The target is an SRPBCC family protein from Alphaproteobacteria.

Target sequence: MAIIRVGTILNAPADRVFEEARKPRLLQFVAGGDFGGRLAFRPIDPLAFPETWEEREYRVMMLWRGFLPIGEQIIGMELPTPENGRYFVRDNGRSATISRWDHLITIEPTGDGRAAYEDRLDLDAGRLTPVIAAWAKGFYEHRQRRWARLVDAGFDYGA

Starting minibinder sequence: MKKKKKNMSVDEAIELAEEAVEENDDDPDETLREIAERFPDLSPESYQLLLFLLYYFYKKKRERQ

Here is the predicted structure of the unmutated complex.
């Protein structure tokens, strides 16, 4: 098993970042991109994402660059109770290739009105674990650059 | 009538990804696009495996330079 941690400071209050992190459209934005993003997620069950994540499993097809199916994933959405000023969004997920894709977002105030945002991944894919871990680190770095762009644009998805 | 998708074994994917990285400069996503054009009948899981391996092998290639 591997653990990946990637963090950044976002120029918005923690509660505002948490509000957005609970939306499927945030996932689609940060995982994708205007410059030929990396992944989109097509819902399979349920057939459409809600406006705000509910605590349940979501079965999705991952689409590389929006068009090439690269496999089904289970998004295991959990919304742990905030504690000690920290907010959490967790995708306790898996797929046929990846037995554990447990992604925890942690968001907390910095004390200057901004938010410390961290993606943590606990990953198990057998002998592929080191290969997938390297990809995942880059994937979360990409997501965080897009987060920063969105936040700096005032949460305007289409500007 | 539907075509059956080919599953690529891990070892087959490693071999293809290593060869493709040596033949293409700098971009694992462009390399995957080219592979998908040459081999349009691979299973989705095969393309996922290739994606991971291409990123891994390109990273290793860059570290050696």
């Amino acid at each position: 098993m591997a653990i990946i941690r990637v963090g950044t400071i976002l120029n918005a209050p923690a509660d505002r970042v948490f509000e957005e992190a609970r939306k499927p459209r945030l996932l689609q934005f940060v995982a994708g991109g205007d410059f030929g993003g990396r992944l989109a997620f097509r819902p399979i069950d349920p057939l459409a994402f809600p406006e705000t994540w509910e605590e349940r499993e979501y079965r999705v097809m991952m689409l590389w660059r929006g068009f090439l199916p690269i496999g089904e994933q289970i998004i295991g959405m959990e919304l742990p109770t905030p504690e000690n000023g920290r907010y959490f969004v967790r995708d306790n997920g898996r797929s046929a290739t990846i037995s554990r894709w447990d992604h925890l977002i942690t968001i907390e105030p910095t004390g200057d009105g901004r938010a410390a945002y961290e993606d943590r991944l606990d990953l198990d894919a057998g002998r592929l674990t080191p290969v997938i871990a390297a990809w995942a680190k880059g994937f979360y770095e990409h997501r965080q650059r897009r987060w920063a762009r969105l936040v700096d644009a005032g949460f305007d998805y289409g500007a | 009538m539907k075509k059956k998708k080919k599953n690529m074994s891990v070892d087959e994917a490693i071999e293809l990804a290593e060869e493709a990285v040596e033949e293409n400069d700098d971009d694992p996503d462009e390399t995957l696009r080219e592979i998908a054009e040459r081999f349009p009948d691979l299973s989705p899981e095969s393309y996922q495996l290739l994606l991971f391996l291409l990123y891994y092998f390109y990273k290793k290639k860059r570290e050696r330079q």

All structures and binding outcomes here are predictions from modeled complexes, not measurements.

Following D29N/L51H in the first round, the binder is predicted to hold the target more tightly than the starting design. On its second helix, Asn29 keeps the aspartate's hydrogen bond to target Trp64, and adds contact with Gly36 and a bond to the Gly37 backbone. On its third, His51 gives up the leucine's contact with target Trp64, reaches Gly36 and Ile70, and hydrogen-bonds to Trp135. Closer engagement of the glycine loop may explain the gain, though neither mutation can claim it alone. This design becomes the incumbent.

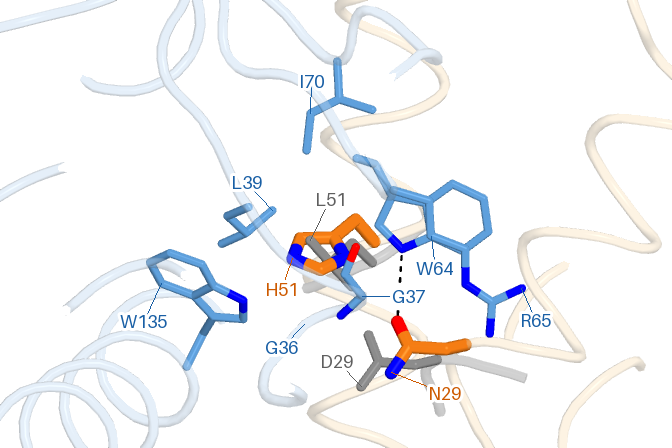
D29N/L51H near target Gly36, Gly37, Trp64 and Trp135, with old side chains gray, new ones orange and target residues blue. Only one of the repeated predictions is pictured each time, with dashes for its possible hydrogen bonds; only those that persist from model to model count as bonds in the text.

With V10I/R33A/H51F applied, predicted binding is roughly maintained. Binder Ile10 retains target Leu128 but loses Arg127, while Ala33 still touches Trp64 and removes a positive charge near Arg65. Phe51 trades the histidine's hydrogen bond for contact with target Leu39 and Trp64, so wider nonpolar packing may compensate. The incumbent stays.

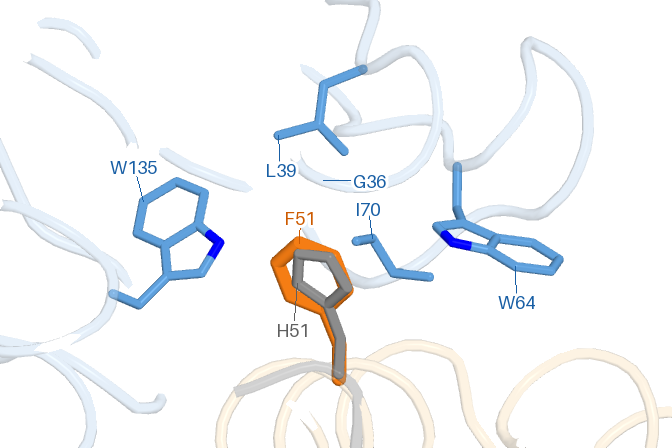
H51F among target Gly36, Leu39, Trp64, Ile70 and Trp135.

Variant E30F/L49A/L53R has far lower predicted affinity than the incumbent. The model cannot place this binder reliably, so only the old contacts offer clues. Binder Glu30 formed a salt bridge with target Arg65, and Leu49 and Leu53 lay against Leu128 and Val131 of a target helix. Shrinking one leucine and charging the other probably spoils that hydrophobic patch.

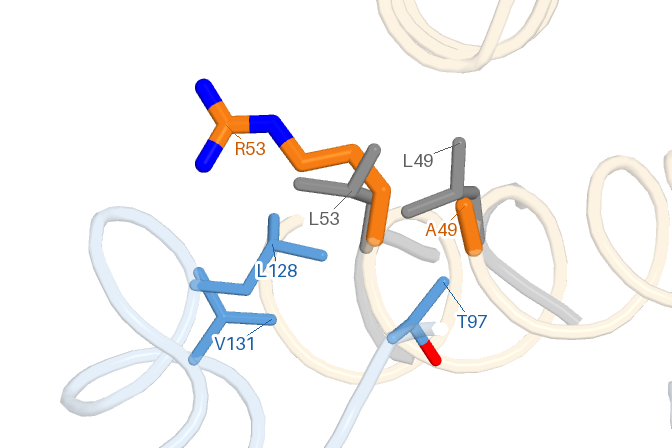
L49A/L53R beside target Thr97, Leu128 and Val131.

The predicted effect of V10I/E34L/H51F on binding is neutral. Binder position 34 has no lasting contact with the target as glutamate or leucine. Ile10 and Phe51 repeat their earlier contacts, supporting the idea that position 51 accepts a ring without a hydrogen bond. The incumbent is unchanged.

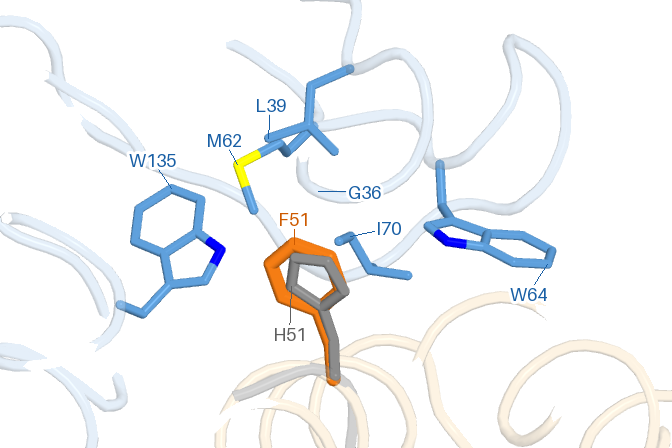
H51F with target Gly36, Leu39, Met62, Trp64 and Trp135.

Assessed next, L32V/L49W is expected to underperform the incumbent by a wide margin. Binder Val32 still meets target Trp64, and Trp49 adds Thr97 to its Leu128 contact. Elsewhere, His51 gains a bond to the target's Gly36 backbone, but Asn29 loses its bond to Trp64 and Val10 loses Arg127. The bulky indole or the shorter valine may shift how the helices sit.

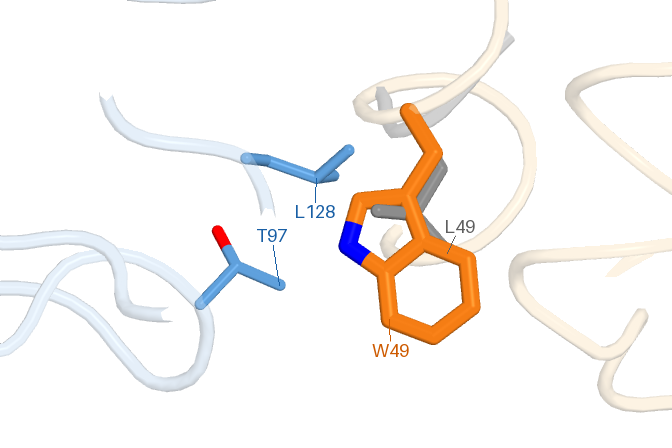
L49W next to target Thr97 and Leu128.

With M8L/R33K/Y55F in place, the model suggests much the same binding, and the incumbent stands. Binder position 8 lies in a loop without a stable target contact. Lys33 leaves target Trp64 but keeps a positive charge near Arg65. Phe55 touches target Phe35, Ala134 and Trp135 just as tyrosine did, suggesting that the ring matters more than the hydroxyl.

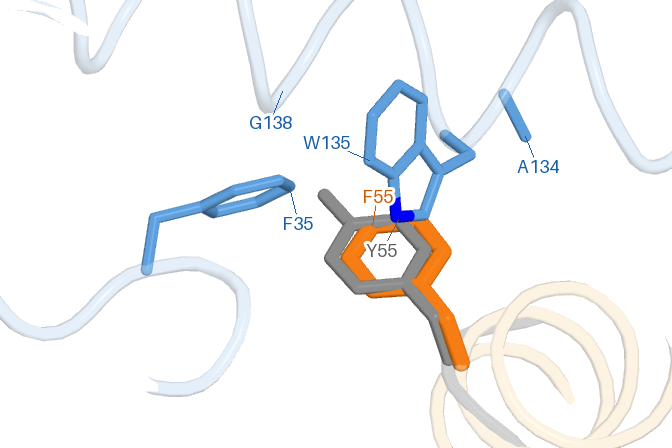
Y55F alongside target Phe35, Ala134 and Trp135.

Following N29I/R33Q/Y56V, the binder should bind about as tightly as the incumbent, according to the model. Ile29 exchanges hydrogen bonds for packing against target Gly36, Gly37, Trp64 and Arg65. Gln33 replaces a like-charge pairing with a hydrogen bond to Arg65. Val56 keeps target Val131 and adds Ala134 and Trp135, while binder Tyr55 loses Ala134. Gains and losses may cancel, and nothing is carried forward.

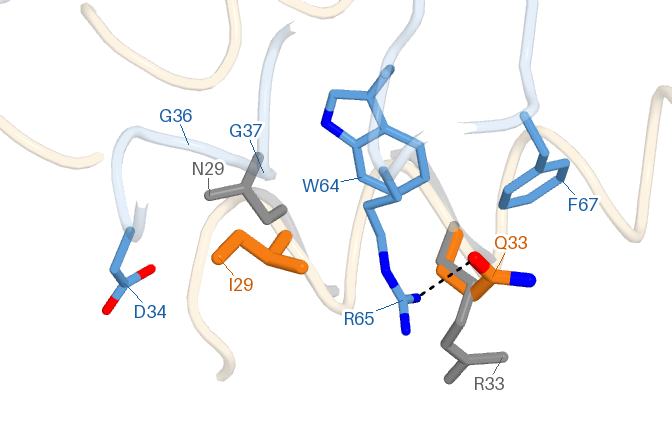
N29I/R33Q near target Gly36, Gly37, Trp64 and Arg65.

With V10I/N29D/Y55R applied, predicted binding is sharply reduced. Binder Ile10 again loses target Arg127, and Asp29 keeps Trp64 but lets go of the glycine loop. Arg55 only grazes target Trp135, abandoning the tyrosine's contacts with Phe35 and Ala134. Since V10I appeared in neutral rounds, replacing a ring with a flexible, charged chain on this nonpolar surface is a likelier cause, perhaps with help from N29D.

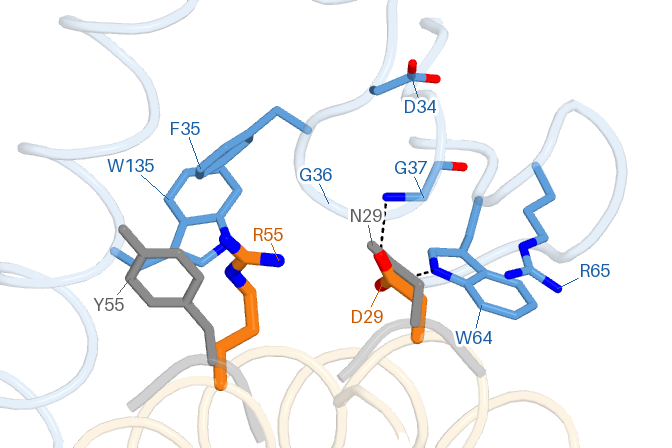
N29D/Y55R with target Phe35, Gly36, Gly37, Trp64 and Trp135.

Variant E30L/Y56G shows much lower computed affinity than the incumbent. Binder Leu30 cannot form the salt bridge to target Arg65, and Gly56 retains only a trace of the contact with Val131. Glycine also tends to destabilize helices, so the binder may lose both packing and rigidity.

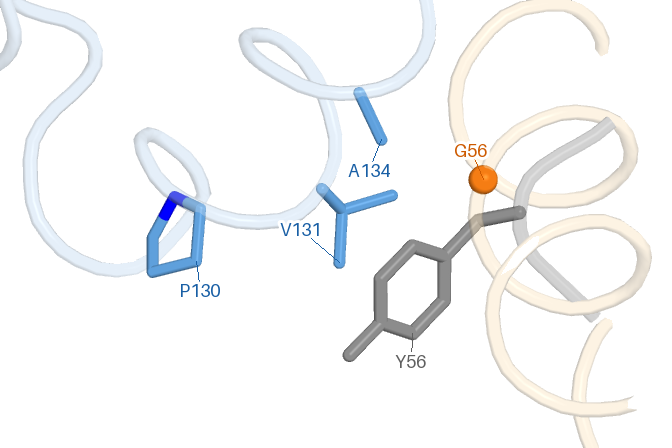
Y56G opposite target Pro130, Val131 and Ala134.

The predicted effect of P28S/T31L/L49I on binding is positive. Binder positions 28 and 31 make no consistent target contact before or after, and Ile49 meets target Leu128 as leucine did. The contacts therefore do not explain the gain. A steadier second helix or a subtly better fit at position 49 is possible. All three mutations pass into the new incumbent.

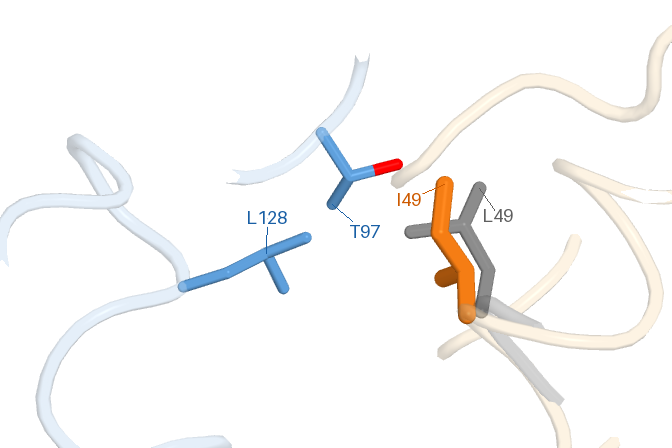
L49I beside target Thr97 and Leu128.

On assessment, S28D/N29D/R33K is predicted to perform like this incumbent, which stays. Binder Asp28 does not engage the target, and Lys33 behaves like the arginine. Asp29 loses contact with target Gly36, but keeps the bonds to Gly37 and Trp64 and adds a salt bridge with Arg65. Aspartate thus seems acceptable in this setting, and an extra salt bridge need not bring a gain.

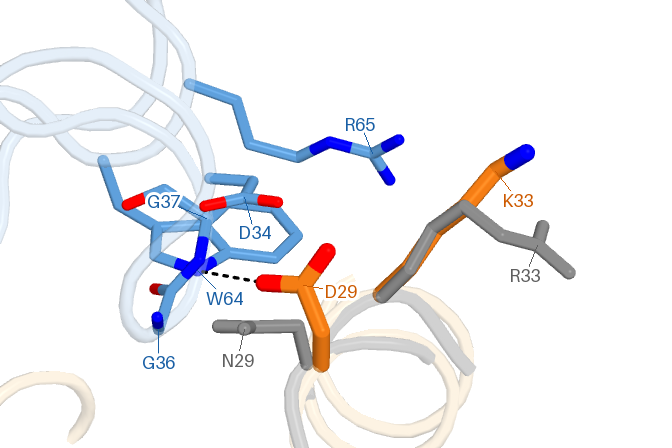
N29D/R33K near target Gly37, Trp64 and Arg65.

With L32Y/R33L/L53T in place, the binder is modeled as binding far worse. Tyr32 reaches target Leu68 as well as Trp64, and Leu33 stays against Trp64, but binder Asn29 loses its bond to that tryptophan. Thr53 only brushes target Leu128 and Val131, where leucine sat against Val131. Crowding at position 32 and thinner packing at 53 could both contribute.

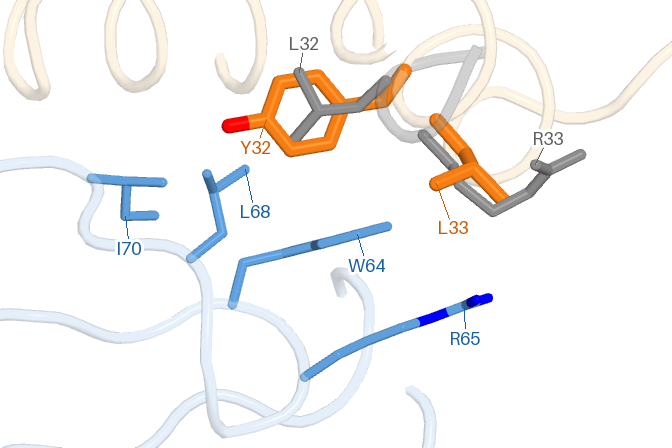
L32Y/R33L with target Trp64, Arg65 and Leu68.

Following R33I/Q48L/F52N, the binder is expected to hold the target less tightly. Ile33 keeps contact with target Trp64. Leu48 still touches target Ile70, but cannot make the glutamine's hydrogen bonds to the Ile70 backbone and Thr97. Asn52 loses target Ile98 and puts a polar amide against Ile132 and Trp135, where phenylalanine looks the better chemical match.

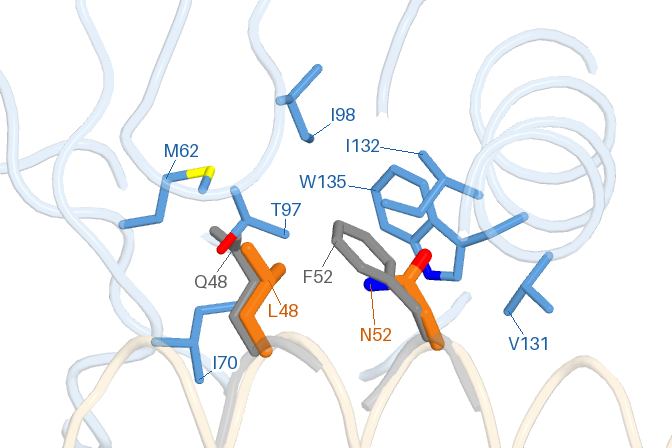
Q48L/F52N among target Ile70, Thr97, Ile98, Ile132 and Trp135.

With N29F/R33K/H51L applied, computed binding is reduced. Binder Lys33 stays against target Trp64, while Phe29 touches Gly36 and Trp64 without the asparagine's hydrogen bonds. Leu51 regains target Trp64 but loses Gly36, Ile70 and the bond to Trp135. R33K and a nonpolar residue at 29 both appeared in neutral rounds, so suspicion falls on the loss of the ring at 51 or the bulk of Phe29.

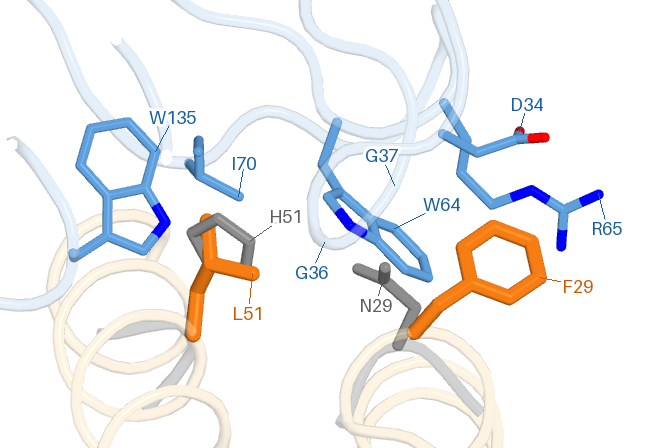
N29F/H51L near target Gly36, Gly37, Trp64, Ile70 and Trp135.

Variant E30M/L32N/R33E has lower predicted affinity than the incumbent. Binder Glu33 turns a like-charge pairing with target Arg65 into a salt bridge, while Met30 loses what is by now only a faint contact with that arginine. Asn32 sets a polar group against target Trp64, and binder Asn29 loses its bond there. A poorer fit around the tryptophan may outweigh the improved charge pairing.

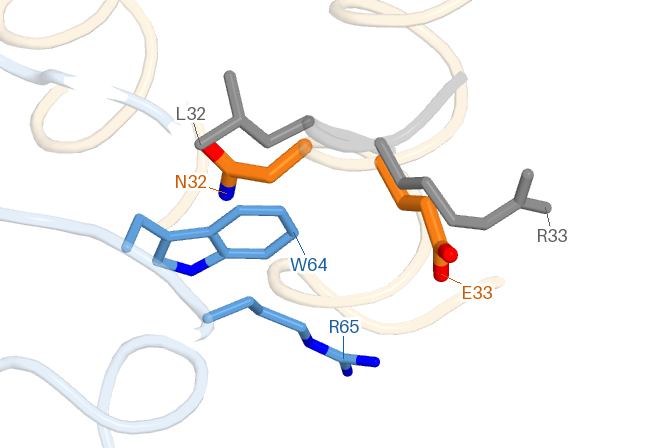
L32N/R33E beside target Trp64 and Arg65.

The modeled effect of D11S/E30L/P44N on binding is negative. Binder Ser11 gives up the salt bridge with target Arg127, and Leu30 drops the faint contact with Arg65. Asn44 keeps target Pro69 and Ile70, though without proline's rigid, nonpolar ring. The lost salt bridge is the clearest change, but this round cannot isolate it.

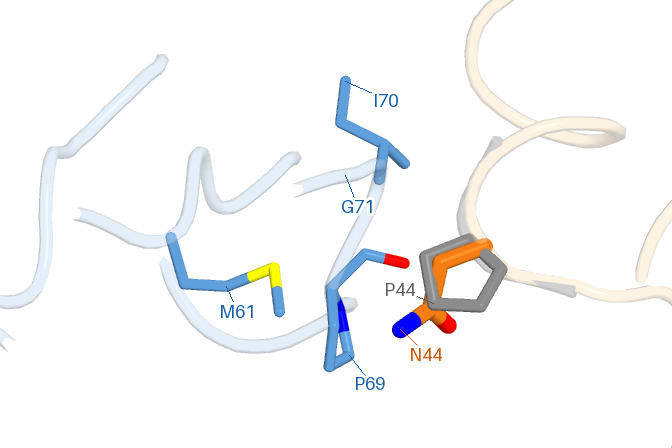
P44N next to target Pro69 and Ile70.

When assessed, L32W/Q48Y is predicted to fall far short of the incumbent. Binder Trp32 spreads across target Trp64, Arg65 and Leu68. Tyr48 touches target Met62, Ile70, Thr97 and Ile98 but loses the glutamine's hydrogen bonds. Binder Asp27 and Asn29 now engage target Arg65, and Asn29 loses its bonds to Gly37 and Trp64. The larger rings appear to add contacts at the cost of the original fit.

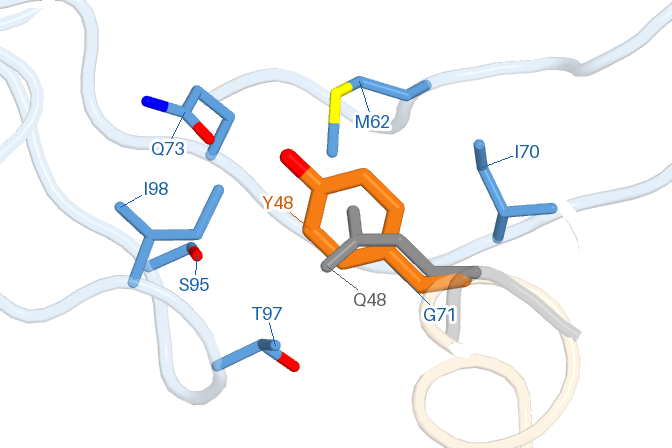
Q48Y among target Met62, Ile70, Thr97 and Ile98.

The best design overall carries P28S/D29N/T31L/L49I/L51H. It is predicted to bind better than the start, with a confidently modeled interface.

Final sequence: MKKKKKNMSVDEAIELAEEAVEENDDDSNELLREIAERFPDLSPESYQILHFLLYYFYKKKRERQ

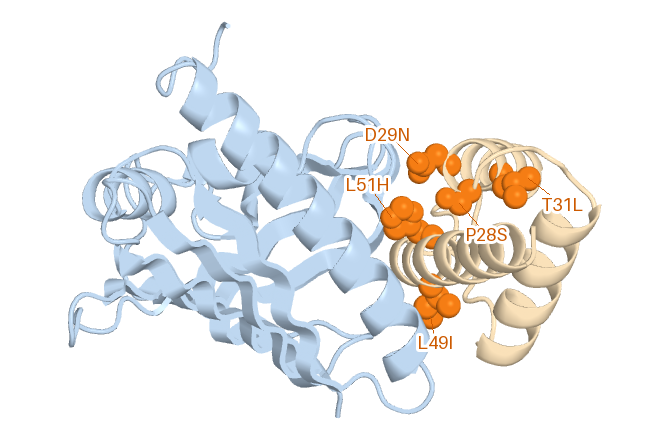
The whole final complex, with the target pale blue, the binder pale orange and side chains that differ from the start as orange spheres.

The predictions favor a binder whose third helix covers the target's hydrophobic surface from Leu128 to Trp135, although every inference here rests on combined mutations. That means a medium aliphatic residue at binder position 49, leucine at 53, phenylalanine at 52, and rings at 51 (histidine or phenylalanine) and 55 (tyrosine or phenylalanine). Position 56 accepts tyrosine or valine. Gln48 supplies hydrogen bonds to target Ile70 and Thr97, with Pro44 and Tyr47 resting on the same strand as Ile70.

On the binder's second helix, the predictions favor Leu32 against target Trp64 and tolerate asparagine, aspartate or isoleucine at 29, while position 33 is permissive. Binder Asp11 and Glu30, near target Arg127 and Arg65, are best kept, since every variant replacing either fared worse. The models argue against large aromatics at binder positions 32, 48 and 49, charged or small polar residues on the hydrophobic face, and glycine at 56.